# Designing a minibinder for dTDP-fucosamine acetyltransferase

Our target is dTDP-fucosamine acetyltransferase, a bacterial enzyme that acetylates a nucleotide sugar.

Here is its sequence: MSATHDQTSIRTATPDDVSAMLTFDAYASTDARRGQFLGESVDQQQCQVAVQSGVVIGYVVLTYSFFDYGFINLVVVAPGYQRQGIARRLLLAAEARCTTQKLFISTNQSNLPSRRLILKAGFEPSGVIENLDEQDPELVYFKRIR

We start from this 70-residue minibinder: MKDPKKMSVEELLEVIREAIEKYGNLPEAAKSLKILLRRVREAKTPGMALHYFGQAINTVEDAEEEAAAQ

The predicted pose of the binder on its target:
């Protein structure tokens, strides 16, 4: 049963997409800055969405504020659409748009699925940032993309 | 498993505790599940509790796929 997957597309987000993105973003309910950040990222054309049957089901944000290199800030897939390869497609879409030859991404140590996805996408470990979350360090990954 | 949205926080925690017991022989999975147990317990909203619970379920599913591949 893969018909819905075959209809998934990735495109640049527009302002009309932000409300849909927020509906499946768990952090938006606890941090008003998440919505502002997403709106600004969409306005700067730094956000791509995954769409299935007219419904936004995931997004990726690529910024250039990490020592002026590409940094994948967020990759979010709606819970009902996870484990279908959508997050990997979003990573690849962000990589294809990255204008620097080095690309970074990070995730918490506790997020083992994300760590495995990032490694499978060809990134390699590139450092650890302690103390952003208590007892759950942020692991930084790197990919040379030319 | 019943719908996580209809589960109490204690029911969510019990599922994660059972997963920690079952996958104790997988150090990375067990370590991640222990952190996620704490995050579900300490979550400030039901939505955040379900978010961390979802990460725990994905961790379990990854572990099960890995075991089946061996």
């Amino acid at each position: 049963m893969s018909a819905t997957h075959d209809q998934t597309s990735i495109r640049t987000a527009t302002p009309d997409d932000v409300s849909a993105m927020l509906t499946f973003d768990a952090y938006a309910s606890t941090d008003a800055r998440r919505g502002q950040f997403l709106g600004e990222s969409v306005d700067q054309q730094q956000c791509q969405v995954a769409v299935q049957s007219g419904v936004v089901i995931g997004y990726v944000v690529l910024t250039y504020s990490f020592f002026d290199y590409g940094f994948i800030n967020l990759v979010v897939v709606a819970p009902g659409y996870q484990r279908q390869g959508i997050a990997r497609r979003l990573l690849l879409a962000a990589e294809a748009r990255c204008t620097t030859q080095k690309l970074f991404i990070s995730t918490n140590q506790s997020n083992l699925p994300s760590r495995r996805l990032i490694l499978k996408a060809g990134f390699e470990p590139s450092g650890v940032i302690e103390n952003l979350d208590e007892q759950d360090p942020e692991l930084v990954y790197f990919k040379r993309i030319r | 498993m019943k719908d996580p949205k209809k589960m109490s926080v204690e029911e969510l925690l019990e599922v994660i505790r059972e997963a920690i017991e079952k996958y104790g022989n997988l150090p990375e999975a067990a370590k991640s599940l222990k952190i996620l147990l704490r995050r579900v317990r300490e979550a400030k909203t039901p939505g955040m509790a379900l978010h961390y619970f979802g990460q725990a379920i994905n961790t379990v599913e990854d572990a099960e796929e890995e075991a089946a591949a061996q």

The site centers on the target's Q109, S110 and N111, a loop leading into a helix that carries L112, P113, R115 and R116. Around it lie the target's R83, an acidic loop from D133 to D136, and a helical patch of A26, Y27 and T30. The binder faces this surface with its second and third helices.

All structures and binding effects here are computed, and none is measured. We compare each candidate with the incumbent, the best design up to that point.

1. We begin with I35Y and Q55N. The binder's I35 rests against the target's S110 and D136, while Q55 only grazes the target's N111 and P113. The pair is expected to reduce affinity sharply, so the starting design stays. The candidate cannot be placed reliably, leaving us no new contacts to read. Tyrosine may be too bulky for position 35, but this comparison cannot separate the mutations.

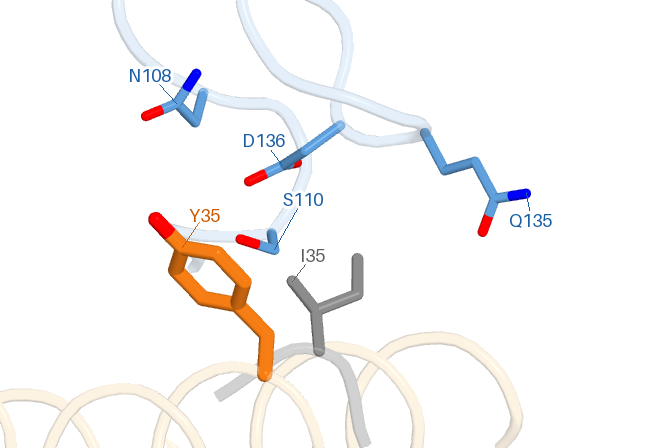
I35Y is shown with the old side chain in gray, the new one in orange, and the target's N108, S110, Q135 and D136 in blue. Dashes in these pictures mark polar contacts in a single prediction; a bond that most other predictions lack is treated as absent in the text.

2. Next come N58G and D62I, in the third helix. N58 hydrogen-bonds to the target's Q82 and R83 and touches P113, while D62 forms a salt bridge with that same arginine. We expect greatly enhanced affinity, and this becomes the incumbent. G58 just brushes the target's P113, and the binder's E65 loses its bridge to R83, but I62 now lies against the target's L112, P113 and R116. Covering that largely nonpolar patch plausibly outweighs the lost polar bonds, though the glycine may contribute too.

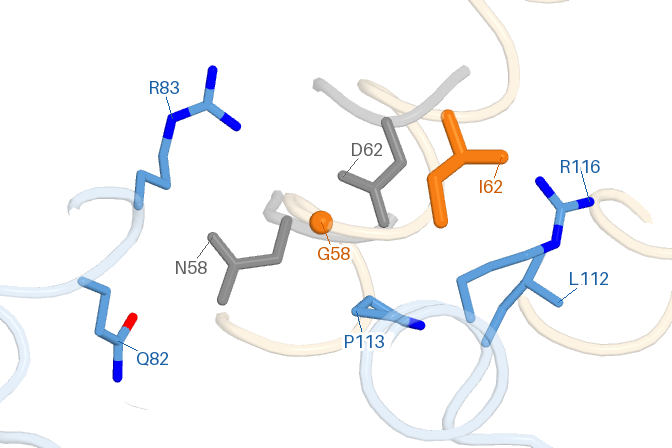
D62I and N58G appear with the target's Q82, R83, L112, P113 and R116.

3. Now consider T59M and E61W. T59 sits against the target's L112, and E61 makes a salt bridge with the target's R83. A large reduction in affinity is expected, and we keep the incumbent. No dependable complex emerges. Both side chains grow, so crowding is a reasonable guess, but we cannot say where.

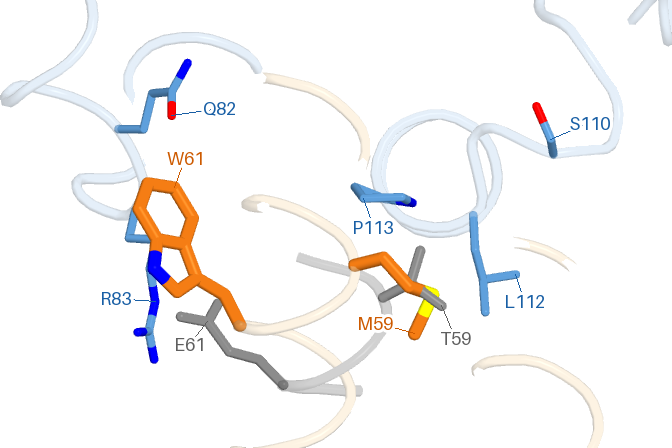
T59M and E61W are drawn with the target's Q82, R83, S110, L112 and P113.

4. This candidate carries S32Y and M48W. S32 hydrogen-bonds to the backbone of the target's S110, and M48 lies across the target's A26 and Y27. Together they are expected to reduce affinity substantially. Y32 touches the target's Q109 and S110 without that hydrogen bond, and W48 keeps only Y27. The binder's L36 also leaves S110, and its R38 loses a hydrogen bond to the backbone of the target's E134. The larger rings may be prying the surfaces apart.

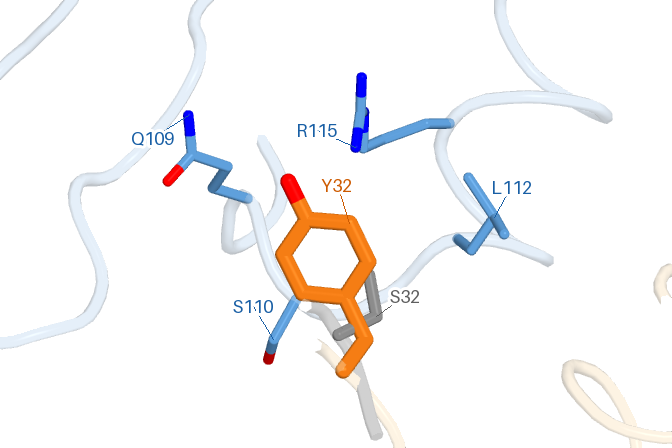
S32Y is seen beside the target's Q109, S110, L112 and R115.

5. What about I35V with Q55N? In the incumbent, I35 meets the target's S110 and D136, and Q55 leans on the target's N111. Predicted affinity is about the same, and neither mutation is kept. V35 retains both partners, N55 skims the target's N111 and P113, and the binder's K31 gains a hydrogen bond to the target's Q109. Since N55 is tolerated here, tyrosine looks the likelier problem in the first candidate, although the background differs.

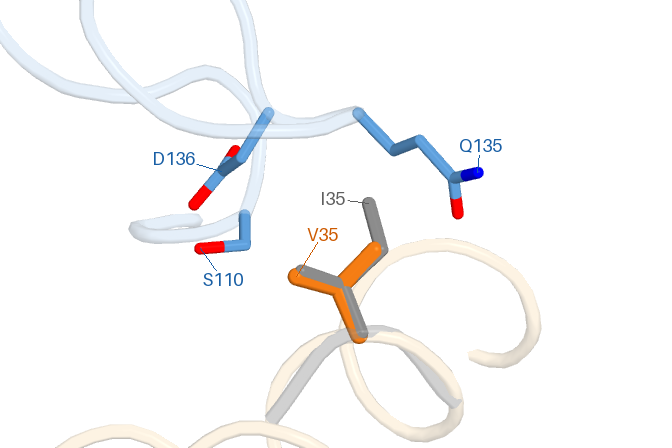
I35V is shown with the target's S110, Q135 and D136.

6. We turn to M48D and H51Q. M48 covers the target's A26 and Y27, and H51 also touches that alanine. These mutations are expected to reduce affinity. Neither new residue holds a lasting contact, though the binder's R38 gains a hydrogen bond to the backbone of the target's Q135, and its E65 bridges to R83 again. A short, charged aspartate probably makes a poor substitute for methionine on a nonpolar patch.

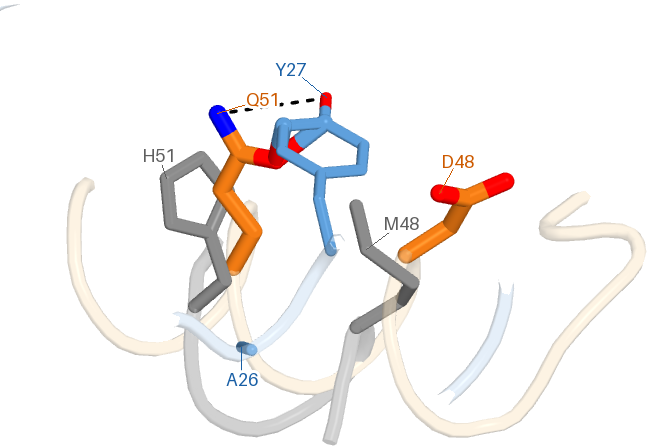
M48D and H51Q appear with the target's A26 and Y27.

7. In the same neighborhood we have T45H and H51F. T45, in a binder loop, touches the target's T30, while H51 meets the target's A26. The expected result is reduced affinity. H45 still reaches T30, and F51 contacts both A26 and Y27 on the target. The contacts do not explain the loss, which reminds us that touching more residues need not help.

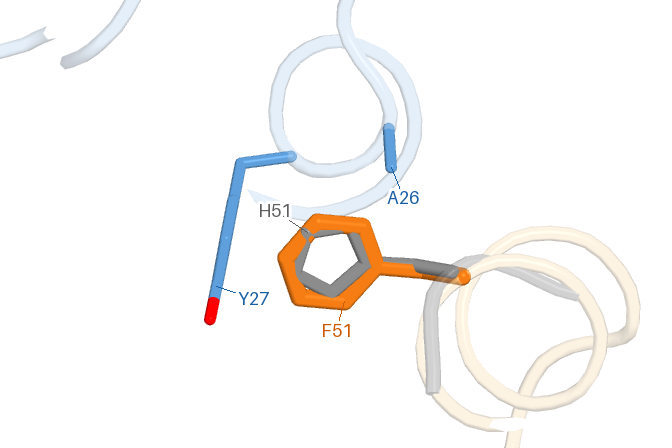
H51F is drawn beside the target's A26 and Y27.

8. Take Y52S with I62F. Y52 makes only glancing contact with the target's Y27, whereas I62 covers the target's L112, P113 and R116. Affinity is expected to fall steeply. S52 has no consistent partner, and F62 keeps the isoleucine's neighbors. The binder's E65 regains its bridge to the target's R83, but the binder's M48 and E61 lose close packing with A26 and R83, respectively. Perhaps the ring shifts the helix, or removing the tyrosine weakens its support.

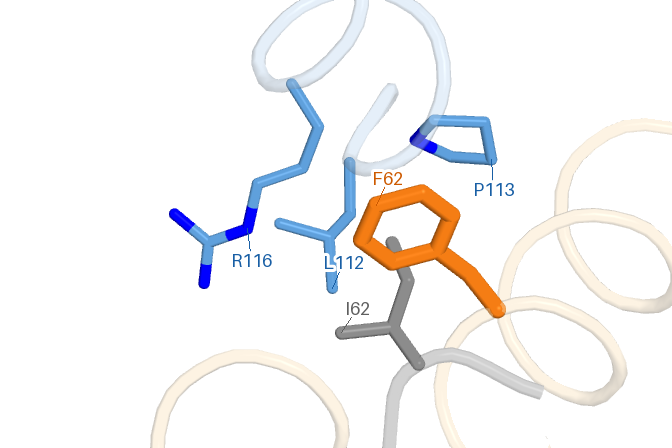
I62F is shown among the target's L112, P113 and R116.

9. Here the mutations are Q55F and E61D. Q55 rests on the target's N111, and E61 pairs with the target's R83. This combination is expected to reduce affinity severely. Its position on the target is too uncertain to interpret. The phenylalanine may not fit beside N111, although shortening the acid could also matter.

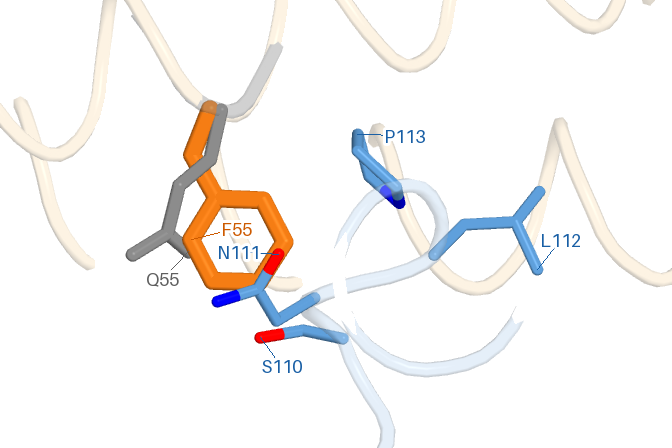
Q55F is laid onto the earlier design's pose, with the target's S110, N111, L112 and P113.

10. Next we introduce two lysines, R39K and E61K. R39 forms salt bridges with the target's D133 and D136, and E61 forms one with the target's R83. The pair is expected to enhance affinity, and both mutations go forward. K39 preserves both bridges, as suits an acidic loop. K61 still lies against R83, now putting like charges close together. That would ordinarily be a cost, so the contacts leave this gain unexplained.

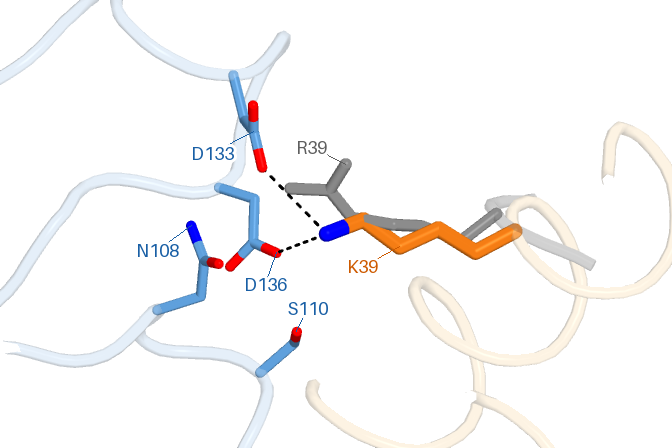
R39K appears with the target's N108, S110, D133 and D136.

11. We move to A29Y and K44L. A29 just reaches the target's L112, and K44 grazes the target's T30. We expect reduced affinity, so the incumbent stands. Y29 now presses on L112, as does the binder's E28, and the binder's E65 bridges to the target's R83, while L44 has no stable contact. With mostly added contacts, the cause of the decline is unclear.

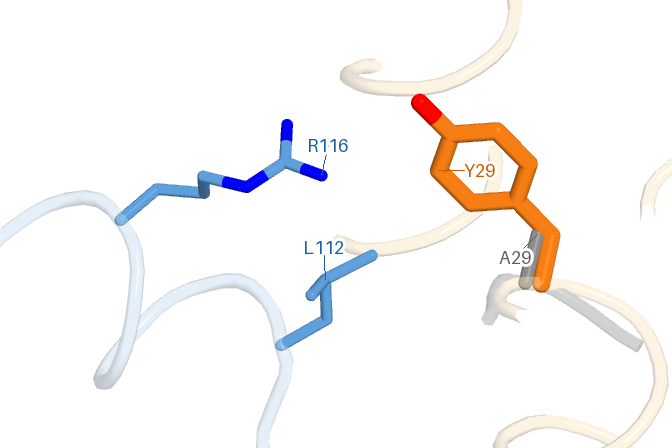
A29Y is seen with the target's L112 and R116.

12. Now we try K31L and H51V. K31 lightly touches the target's Q109, and H51 at this stage contacts the target's A26 and Y27. Enhanced affinity is expected, making this the incumbent. L31 settles against Q109, while V51 merely brushes A26. The binder's E28 gains contact with the target's L112 and a salt bridge to R116. The second helix may be seated better, but we cannot credit either mutation alone.

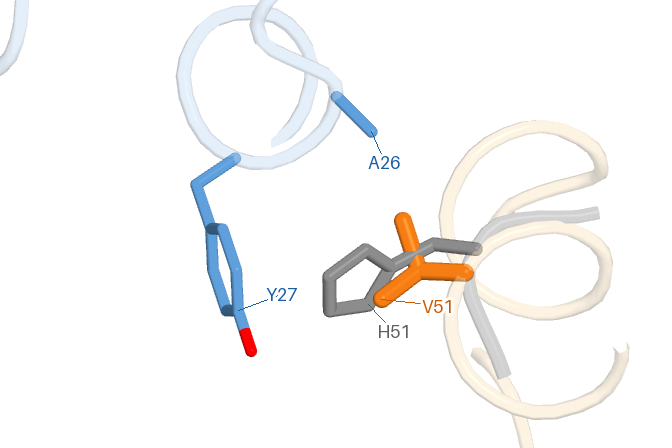
H51V is shown with the target's A26 and Y27.

13. This candidate combines E28L and I62K. E28 touches the target's L112 and bridges to R115 and R116, while I62 covers the target's L112, P113 and R116. The mutations are expected to reduce affinity greatly. L28 keeps only the leucine contact, and K62 keeps P113 and R116 but loses L112. Removing an acid and adding a positive charge beside the target's arginines probably spoils the charge match, while also uncovering nonpolar surface.

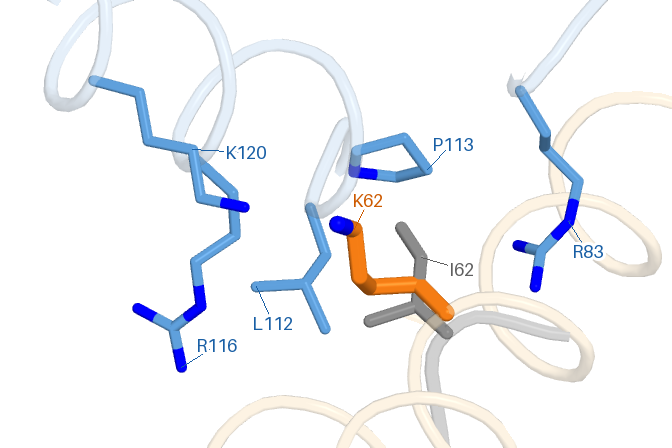
I62K is shown with the old binder laid onto the new pose, beside the target's R83, L112, P113, R116 and K120.

14. Consider E28Y with I35K. E28 pairs with the target's R115 and R116 beside L112, and I35 sits on the target's S110 and D136. Expected affinity drops a long way, and no trustworthy arrangement of the two proteins appears. Tyrosine cannot replace the salt bridges, and lysine may suit position 35 less well than a compact nonpolar group, despite the nearby aspartate.

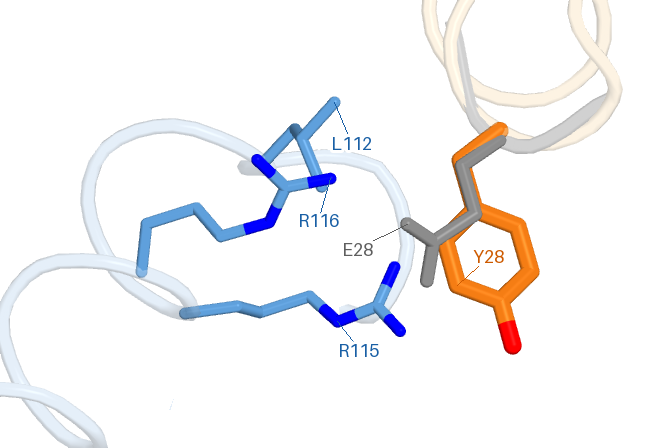
E28Y is laid onto the earlier design's pose, with the target's L112, R115 and R116.

15. Then we have K5A and V51T. K5 has no regular partner on the target, and V51 only skims the target's A26. Affinity is expected to stay essentially level, and the incumbent remains. Both new residues behave like the old ones. Threonine and valine have similar shapes, and the added hydroxyl probably matters little at such a light contact.

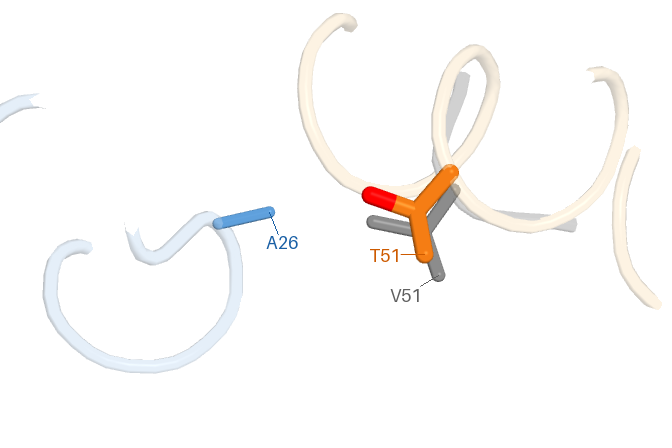
V51T is drawn next to the target's A26.

16. Our next pair is S32K and K61E. S32 hydrogen-bonds to the backbone of the target's S110, and K61 lies beside the target's positively charged R83. We expect this to reduce affinity markedly. The candidate finds no convincing position on the target. Suspicion falls on the long lysine at 32, because earlier incumbents carried E61, and the other candidate that enlarged S32 also fared badly.

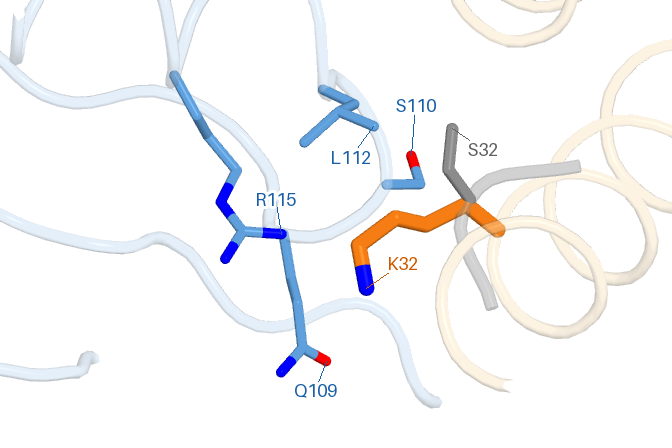
S32K appears with the target's Q109, S110, L112 and R115.

17. Here K61E comes with I62L. K61 touches the target's R83, and I62 meets the target's L112, P113 and R116. Little change in affinity is expected, so we retain the incumbent. E61 restores the salt bridge with R83 and L62 covers the same patch, but the binder's E66 loses its bridge to R116. These changes may offset one another, and the result further implicates S32K in the previous candidate.

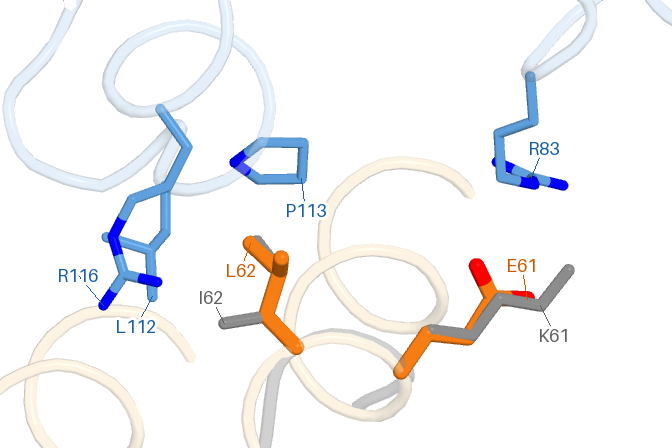
I62L and K61E are shown with the target's R83, L112, P113 and R116.

18. Now take M48D and Q55M. M48 lies over the target's A26 and Y27, and Q55 contacts the target's N111. A heavy reduction in affinity is expected, with no reliable complex to inspect. Both candidates containing D48 lose ground, which suggests a need for nonpolar contact there, although neither tests that mutation alone.

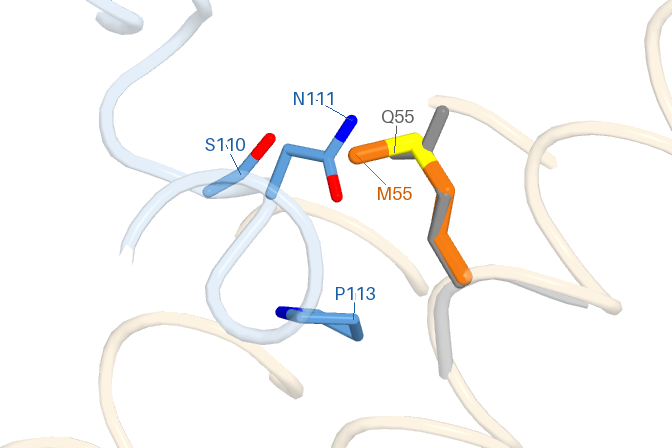
Q55M is laid onto the earlier design's pose, with the target's S110, N111 and P113.

The best design overall is candidate 12, which carries K31L, R39K, H51V, N58G, E61K and D62I. Its interface is confidently predicted, and its mutations together are expected to enhance affinity greatly over the start.

Its sequence is: MKDPKKMSVEELLEVIREAIEKYGNLPEAALSLKILLRKVREAKTPGMALVYFGQAIGTVKIAEEEAAAQ

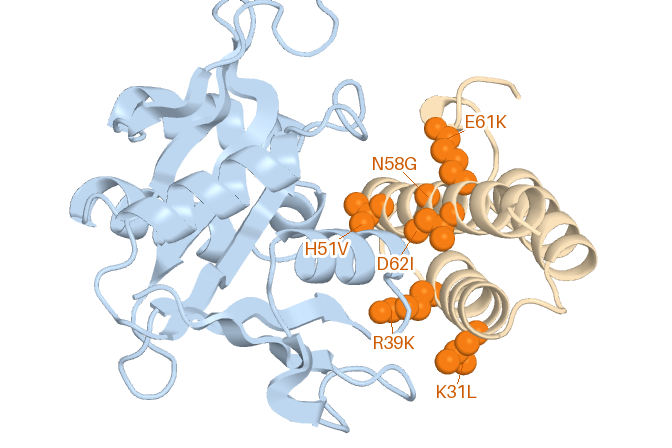
The whole final complex shows the target in pale blue and the binder in pale orange, with side chains that differ from the start as orange spheres.

So what does this target want? On the binder's second helix, the predictions favor an acid at 28 facing the target's R115 and R116, a positive residue at 39 facing D133 and D136, and arginine at 38 reaching the backbone of E134. Between them, they favor serine at 32, bonded to the backbone of the target's S110, and isoleucine or valine at 35. Leucines at 31 and 36 complete the contact with the target's Q109 and S110.

On the third helix, the predictions favor isoleucine or leucine at 62 over the target's L112 and P113, a preference seen alongside glycine at 58. They also favor methionine at 48 over the target's A26 and Y27. The binder's T45, T59 and E66 add contacts with the target's T30, L112 and R116, respectively. Position 51 accepts valine or threonine, 55 accepts glutamine or asparagine, and 61 accepts lysine or glutamate.

Because the mutations come in pairs, our cautions remain inferences. The predictions lean against large side chains at 32 and 55, aromatic or charged ones at 35, 48 and 62, and giving up the acid at 28.